# Nanobody edits against a cyclic nucleotide-binding-like protein from Magnetospirillum gryphiswaldense

Target sequence, which may be one domain of the full protein: MSVPERKTFTKGSVIFKEGESGREAYLLQKGKVRIFKTVSGKRITIGIVQPGQVFGELALLDNGGRMGAAVVEEDALCLVMSKASIDHMMNEAPAGLATLVHSLLGTMRVMGDELAQSKAELEELRKN

Starting nanobody (VHH) sequence: QVKLEESGGGLVQAGGSLRLSCAASGSNLADLIIGWFRQAPGKEREFVADIEVADNTPYYADSVKGRFTIYRDNYKNTVYLQMNSLKPEDTAVYYCNAIHVKLYKMYWGQGTQVTVSS

Predicted structure:
Amino acid sequence: MSVPERKTFTKGSVIFKEGESGREAYLLQKGKVRIFKTVSGKRITIGIVQPGQVFGELALLDNGGRMGAAVVEEDALCLVMSKASIDHMMNEAPAGLATLVHSLLGTMRVMGDELAQSKAELEELRKN
Amino acid sequence: QVKLEESGGGLVQAGGSLRLSCAASGSNLADLIIGWFRQAPGKEREFVADIEVADNTPYYADSVKGRFTIYRDNYKNTVYLQMNSLKPEDTAVYYCNAIHVKLYKMYWGQGTQVTVSS
Repeated sequence: MSVPERKTFTKGSVIFKEGESGREAYLLQKGKVRIFKTVSGKRITIGIVQPGQVFGELALLDNGGRMGAAVVEEDALCLVMSKASIDHMMNEAPAGLATLVHSLLGTMRVMGDELAQSKAELEELRKN
Repeated sequence: QVKLEESGGGLVQAGGSLRLSCAASGSNLADLIIGWFRQAPGKEREFVADIEVADNTPYYADSVKGRFTIYRDNYKNTVYLQMNSLKPEDTAVYYCNAIHVKLYKMYWGQGTQVTVSS
């Protein structure tokens, strides 16, 4: 087996944009990555990725778009998870487990949208 | 469940050397990337070096290149960090770290103190 691909990203880099299709996900080894959704032209943080956490995987698991934009806050080192590797894991999973994973993904996308909307509304109320 | 146990830390004068050891258990070693992070007082944990155990491919932070060497023992579940030309800024708790490349899970050891006196 070949050595898994690793990528570095400097602070300020955009790893992917909200809504893009994705061909890879990442395990954050070092650094910090912030996940944003855009609501009414405002960037609303919906998550912070810490070392040891996987991100970008939703787009690969349900073939939807990226749930949010991923922007590097501290220089990052990531292990790359290919679409092929993720597809292989899902194909090897018991069918019941695959069903549960897809149900959780749907719930997470809904909660992410609602969180971003609620945060944006709160920010508007605080201005007034 | 991967378990990691570090050893080899201690007090050393600037310019000196230490060798850290990390013994891994609970997984096929060939499925791991094993290495070290370090954390100095008041600072965030930073990457030092690691090695892809399957093919012995090392990777180093710029701050330690040329001074530190990471390698594995083919007959033990152990990875070593040889630290040469130590500087006071290398003072930190050194944590062994492993990534399981098939499970995409990260594991940490308990840490070992390295103190470099001027």

The site lies mostly on the target's strands, where hydrophobic Leu27, Leu77, Leu79 and Met81 sit alongside polar Arg6, Gln29 and Lys30. It extends to Val3 and Pro4 in the N-terminal loop and to Met89 in a helix. In the starting binder, Asp50 of CDR2 forms a salt bridge with target Arg6, while Tyr104 of CDR3 rests on target Leu79, Met81 and Met89.

All structures and binding outcomes described here come from computation, and none has been measured. Residues are numbered sequentially along each chain, not by an antibody scheme. Each variant is built on and compared with the reference, the best design up to that point.

## 1. Ile33Pro, Asp50Glu and Asp55Glu

Together, Ile33Pro in CDR1 and Asp50Glu and Asp55Glu in CDR2 are expected to hurt binding severely. In the reference, Ile33 lies against target Arg6, Asp50 pairs with that arginine and hydrogen-bonds to target Gln29, and Asp55 touches target Val3.

The variant cannot be placed reliably on the target, so its contacts are unknown. Proline may distort the backbone, and the longer glutamate may misalign the salt bridge, but these effects cannot be separated. The starting design remains the reference.

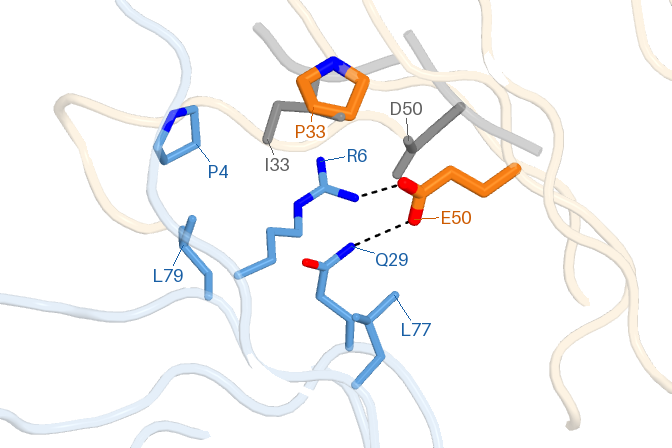
Asp50Glu and Ile33Pro, with old side chains in gray, new ones in orange, and target Pro4, Arg6, Gln29, Leu77 and Leu79 in blue. Dashes in these pictures mark polar contacts in a single prediction; some don't hold up in repeat predictions, and the text doesn't count them.

## 2. Ile99Val

Ile99Val, in CDR3, is expected to help. Isoleucine contacts target Leu27 and Gln29, whereas valine, one carbon smaller, keeps only Gln29. Binder Asp50 also loses its hydrogen bond to Gln29. These losses do not explain the improvement. Val99 is carried forward in the new reference.

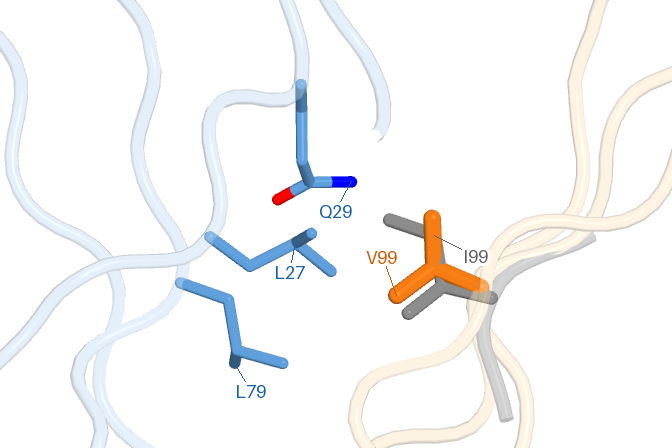
Ile99Val beside target Leu27, Gln29 and Leu79.

## 3. Ile33Phe, Tyr59Leu and Tyr104Gly

The combination of Ile33Phe, Tyr59Leu and Tyr104Gly, one edit in each CDR, is expected to hurt greatly. Beforehand, Ile33 meets target Arg6, Tyr59 covers target Thr8 and Leu77, and Tyr104 occupies the hydrophobic patch of Leu79, Met81 and Met89.

No dependable binding arrangement emerges for the variant. Glycine would leave the patch uncovered and loosen CDR3, a plausible cause, although the other edits may contribute. None is kept.

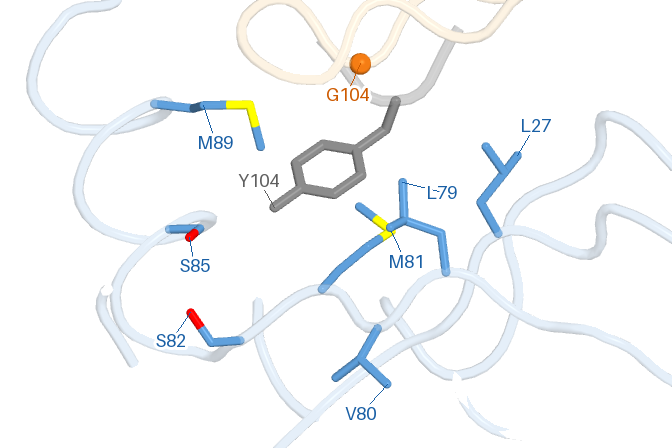
Tyr104Gly, with the variant overlaid on the earlier design's pose, near target Leu27, Leu79, Met81 and Met89.

## 4. Ile33Val and Tyr104Asn

Pairing Ile33Val with Tyr104Asn is expected to hurt by a wide margin. The edits shorten the side chain next to target Arg6 and replace the ring on target Leu79, Met81 and Met89 with a small amide. The resulting complex is too uncertain for contacts to be assigned. Polar asparagine is probably a poor partner for leucine and methionine, though this variant alone cannot apportion the loss. The reference is unchanged.

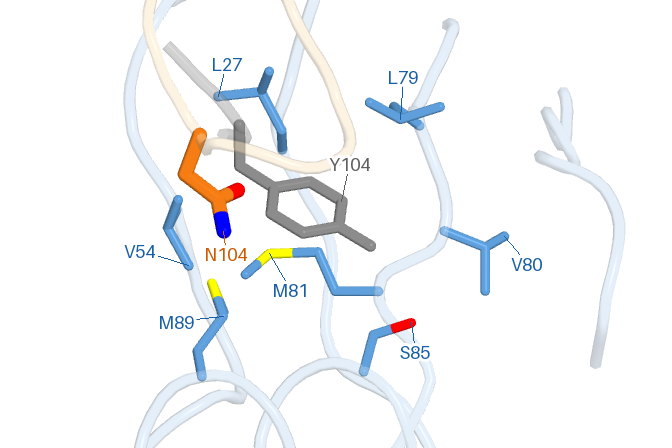
Tyr104Asn, superimposed on the earlier design's pose, with target Leu27, Leu79, Met81 and Met89.

## 5. Asp55Val and Thr57Ile

The CDR2 edits Asp55Val and Thr57Ile are expected to help. In the current reference, neither original residue holds a persistent contact with the target. Afterwards, Val55 only grazes target Val3, and Ile57 still has no lasting partner.

Removing a charge near a nonpolar part of the target may be favorable, but so little contact leaves the gain largely unexplained. Both edits pass into the reference.

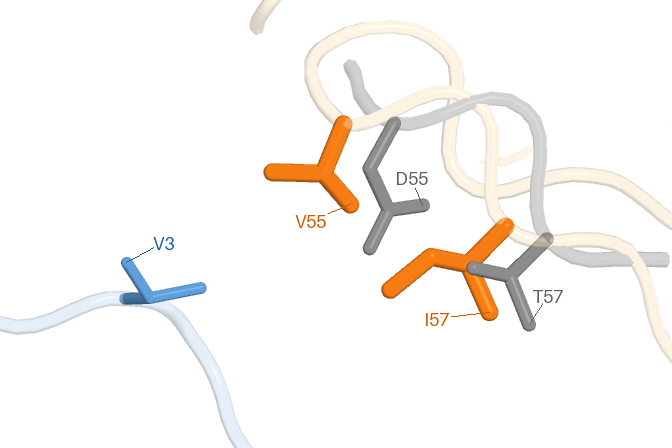
Asp55Val and Thr57Ile near target Val3.

## 6. Ile33Val, Glu52Thr and Tyr104Trp

Made together, Ile33Val, Glu52Thr and Tyr104Trp are expected to help. Trp104 retains the tyrosine's contacts with target Leu79, Met81 and Met89 and also reaches Pro4, Leu27 and Val80. Binder residue 33 switches from target Arg6 to Leu79. In CDR2, Glu52 had packed against Arg6 and formed a salt bridge with it, while Thr52 merely brushes Val3 and Arg6.

Other binder residues adjust. Asp50 regains its hydrogen bond to target Gln29, Tyr59 trades Thr8 for Arg6, Val99 trades Gln29 for Leu79, and Met106 leaves Gln29.

Broader coverage of the hydrophobic patch by the indole ring is a likely source of the gain, though no edit is isolated. Val33 is evidently compatible with an improved design, which points toward Asn104 as the problem in variant 4. All three edits are carried forward.

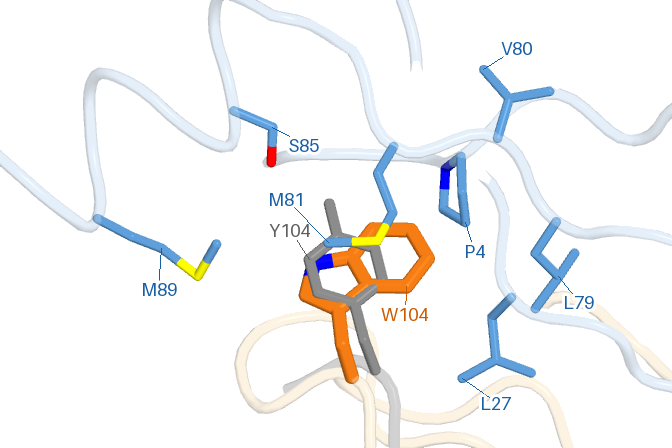
Tyr104Trp among target Pro4, Leu27, Leu79, Val80, Met81 and Met89.

## 7. Leu29Phe

Leu29Phe, in CDR1, is expected to make little difference. Neither leucine nor phenylalanine engages the target consistently, so the added aromatic surface appears to have nothing to act on across the interface. The reference keeps Leu29.

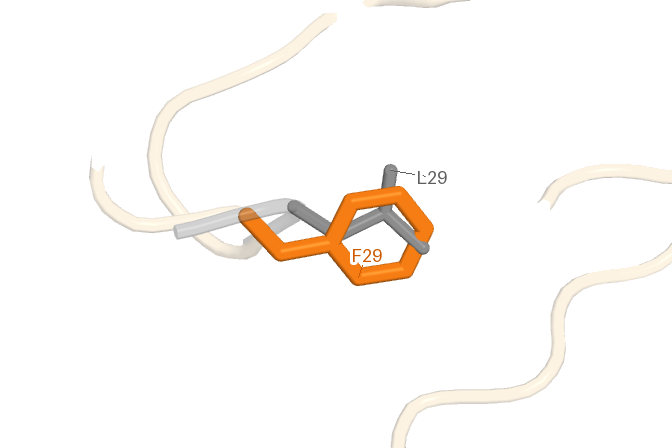
Leu29Phe, with no target residue near enough to be drawn.

## 8. Ala30Ser

No appreciable change is expected from Ala30Ser. This CDR1 position lacks a stable target contact as alanine, and the serine hydroxyl finds none either. The edit is not adopted.

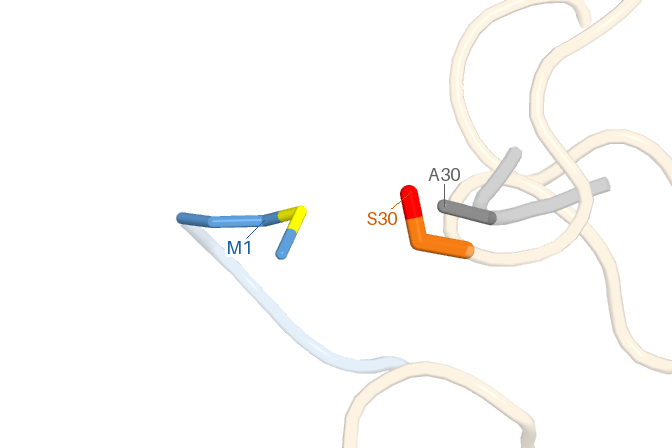
Ala30Ser, shown with target Met1.

## 9. Ala54Trp, Lys105Asn and Met106Ala

Ala54Trp in CDR2, combined with Lys105Asn and Met106Ala in CDR3, is expected to hurt substantially. Where Ala54 just reaches target Val3, tryptophan lies against Met1 and Pro4 and hydrogen-bonds to the backbone of Met1 and Ser2. Asn105 loses the lysine's faint contact with target Leu27. Met106 had covered target Pro51 and Gly52, but alanine only skims Gly52.

The binder also shifts on the target. Its Trp104 gains target Ile86 but loses Pro4 and Leu27, and its Val55 leaves Val3. The new N-terminal contacts apparently fail to compensate for the disturbed packing, which could stem from added bulk at 54, the trimming of CDR3, or both. The reference stands.

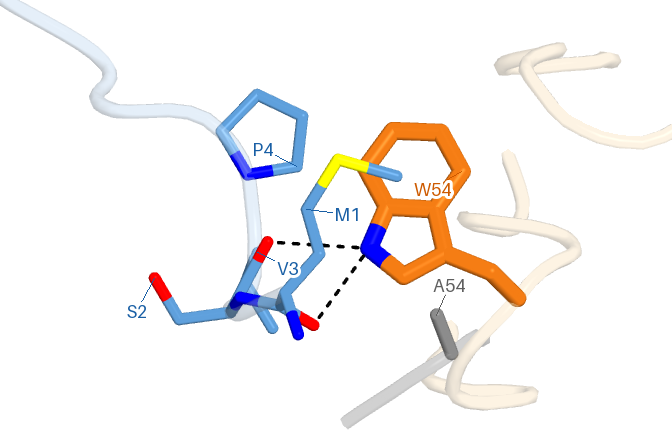
Ala54Trp alongside target Met1, Ser2, Val3 and Pro4.

## 10. Ala54Ser

Ala54Ser is expected neither to help nor to hurt. Serine preserves the alanine's marginal contact with target Val3 and adds an equally light one with Met1. A small polar group seems to be tolerated at this edge of the site without contributing much. Ala54 stays.

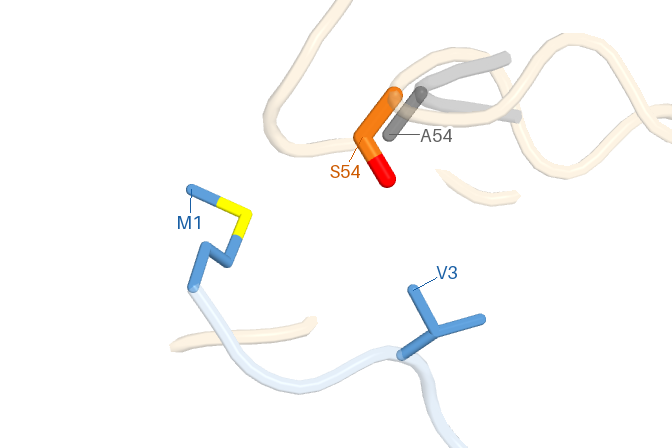
Ala54Ser near target Met1 and Val3.

## 11. Ala54Lys

With Ala54Lys, expected binding remains about the same. Lysine glances off target Ser2 and Val3, little more than alanine does, and forms no salt bridge. Its flexible chain can probably remain in solvent, an option less available to a rigid tryptophan. The edit is set aside.

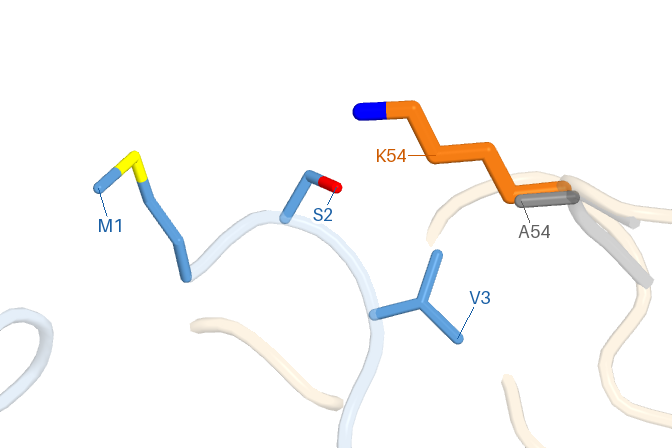
Ala54Lys next to target Met1, Ser2 and Val3.

## 12. Ala54Ser and Val101Leu

Ala54Ser together with the CDR3 edit Val101Leu is expected to be roughly neutral. Ser54 exchanges a slight contact with target Val3 for a hydrogen bond to the Met1 backbone. Leu101 keeps the valine's contact with target Pro4 and extends to Met1.

In the binder framework, Phe37 gains target Leu77 and Glu44 forms a salt bridge with target Lys30. Meanwhile, binder Val33 moves from Leu79 to Pro4, Val55 leaves Val3, and Asp50 loses its hydrogen bond to Gln29. Gains and losses may cancel, and contacts with a potentially mobile chain end may be worth little. Neither edit is retained.

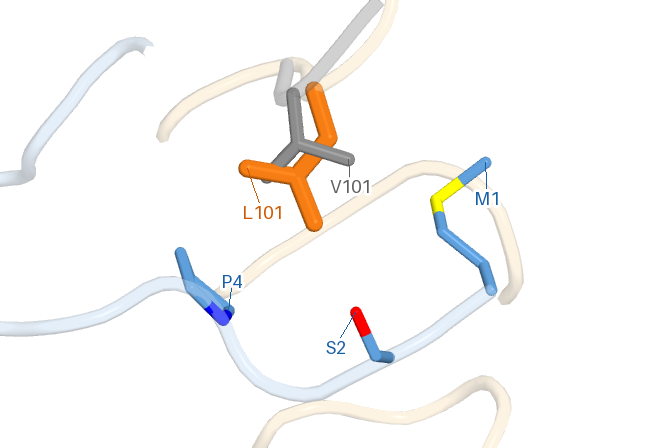
Val101Leu with target Met1, Ser2 and Pro4.

## 13. Tyr59Phe

Removing a CDR2 hydroxyl through Tyr59Phe is expected to have essentially no effect. Both rings lie against target Arg6 and Leu77, which suggests that the ring supplies the useful contact and the hydroxyl is dispensable. Tyr59 remains in the reference.

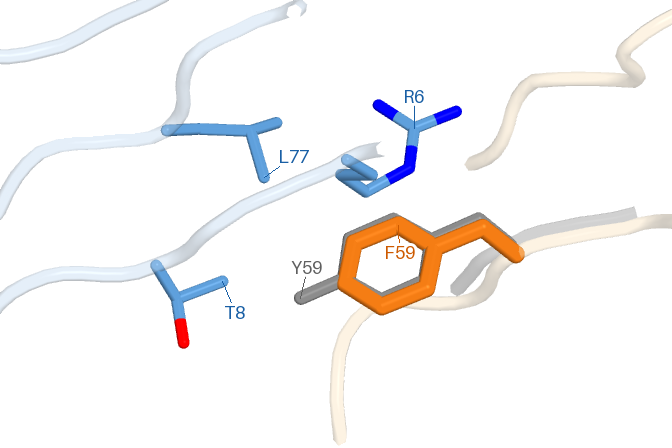
Tyr59Phe beside target Arg6, Thr8 and Leu77.

## 14. Ala30Trp

Ala30Trp leaves expected binding about where it was. Like alanine and serine, even this large side chain makes no sustained contact with the target, so binder position 30 appears to lie outside the working interface. The reference keeps alanine.

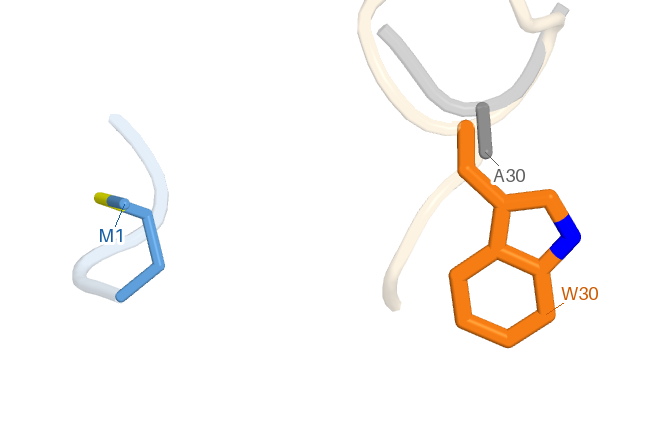
Ala30Trp, shown with target Met1.

## 15. Val33Asn and Trp104Phe

Val33Asn and Trp104Phe are jointly expected to hurt a great deal. Phe104 holds on to target Met81 and Met89 but gives up the tryptophan's contacts with Pro4, Leu27, Leu79 and Val80. Asn33 still meets target Leu79, now setting a polar amide against a hydrocarbon side chain. Binder Val99 gains contact with target Gln29, while Asp50 loses its hydrogen bond there.

Both edits plausibly weaken the hydrophobic packing around Leu79, and their shares are unresolved. The lost contacts suggest that the size of the ring at 104 matters. Both edits are discarded.

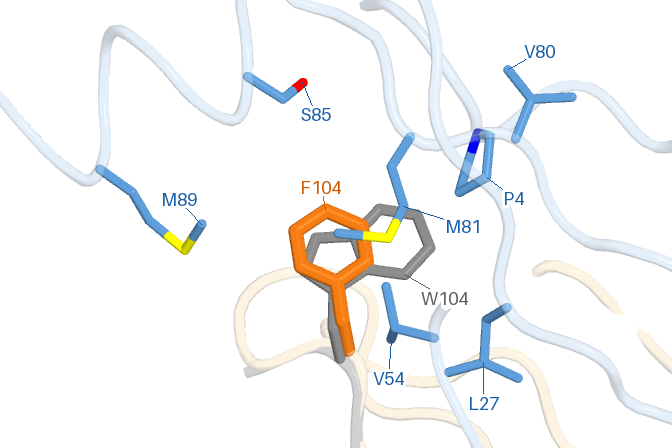
Trp104Phe among target Pro4, Leu27, Val80, Met81 and Met89.

## 16. Val33Arg

On its own, Val33Arg is expected to hurt. Arginine maintains the valine's contact with target Leu79 and adds a hydrogen bond to the Pro4 backbone, but it brings a positive charge close to target Arg6. Nearby contacts reorganize: binder Asn97 replaces Asp50 as the hydrogen-bond partner of target Gln29, binder Phe37 gains Leu77 as Tyr59 loses it, and binder Phe47 reaches Arg6.

Charge repulsion and crowding probably outweigh the added interactions. Val33 is kept.

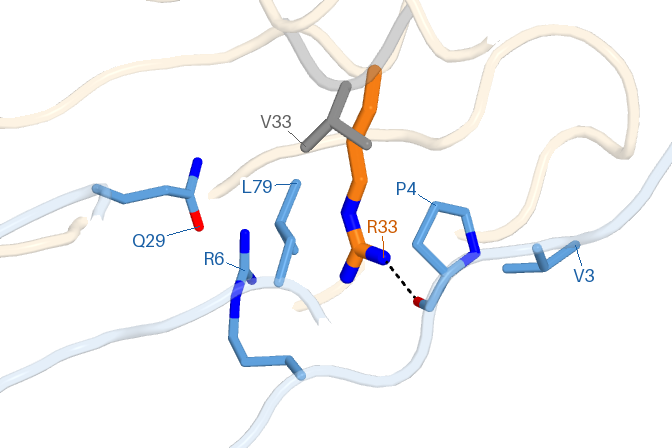
Val33Arg near target Val3, Pro4, Arg6, Gln29 and Leu79.

## 17. Ala30Pro, Val55Phe and Tyr59Glu

The set of Ala30Pro, Val55Phe and Tyr59Glu is expected to hurt. Position 30 again has no regular target partner, and Phe55 spreads from target Val3 onto Met1 and Ser2. Glu59 loses the tyrosine's packing against target Arg6 and Leu77, making only slight contact with Arg6 and no salt bridge despite its opposite charge. Binder Met106 gains target Leu27 and Gln29, and Asp50 loses its hydrogen bond to Gln29.

Loss of the ring at 59 is a reasonable explanation, consistent with the tolerance for phenylalanine, but the other edits could also be responsible. The reference is unchanged.

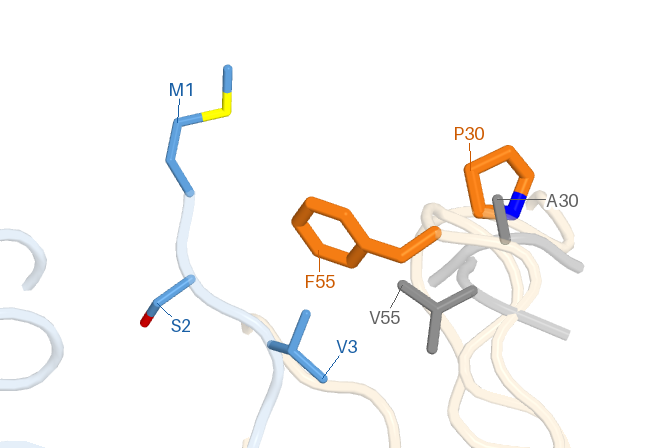
Val55Phe and Ala30Pro with target Met1, Ser2 and Val3.

## The final design

The best design overall is variant 6, which carries Ile33Val, Glu52Thr, Asp55Val, Thr57Ile, Ile99Val and Tyr104Trp. It is predicted to bind far better than the starting nanobody, and its interface is modelled with confidence.

Final sequence: QVKLEESGGGLVQAGGSLRLSCAASGSNLADLVIGWFRQAPGKEREFVADITVAVNIPYYADSVKGRFTIYRDNYKNTVYLQMNSLKPEDTAVYYCNAVHVKLWKMYWGQGTQVTVSS

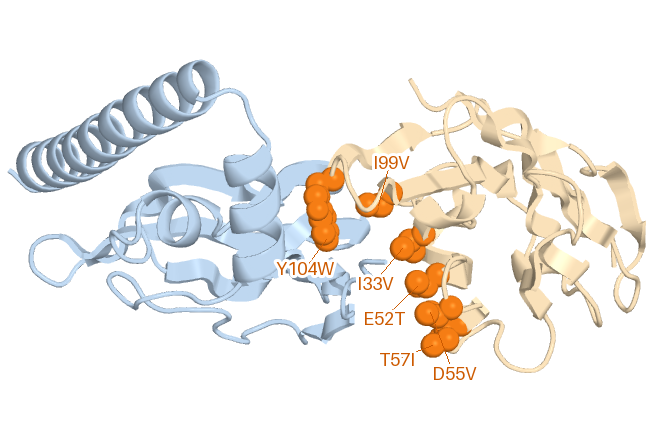
The whole final complex, with the target in pale blue, the binder in pale orange and side chains that differ from the start as orange spheres.

## What this target wants from a binder

The predictions favor a large aromatic side chain at binder position 104, where tryptophan spans target Pro4, Leu27, Leu79, Val80, Met81 and Met89. Compact nonpolar residues support it: Val33 on target Leu79, Val99 on Leu27 and Leu79, and Val101 on Pro4. At the margins, binder Met106 covers target Pro51 and Gly52, and Val55 meets target Val3.

Around target Arg6 and Leu77, the favored arrangement is binder Asp50 for the salt bridge, Phe47 from the framework, and either tyrosine or phenylalanine at 59. The hydrogen bond from Asp50 to target Gln29 seems less decisive, since it disappears in better, neutral and worse variants alike.

The predictions disfavor arginine at 33, next to target Arg6. They also argue against shrinking residue 104, making 33 polar, removing the ring at 59, or combining a bulky 54 with a trimmed 105 and 106, although this evidence comes from combined edits. Single edits at 29, 30 and 54 offer no expected gain, and no variant that reaches the target's Met1 improves on its reference. The designs predicted to bind best keep the hydrophobic patch covered and give Arg6 an acidic partner.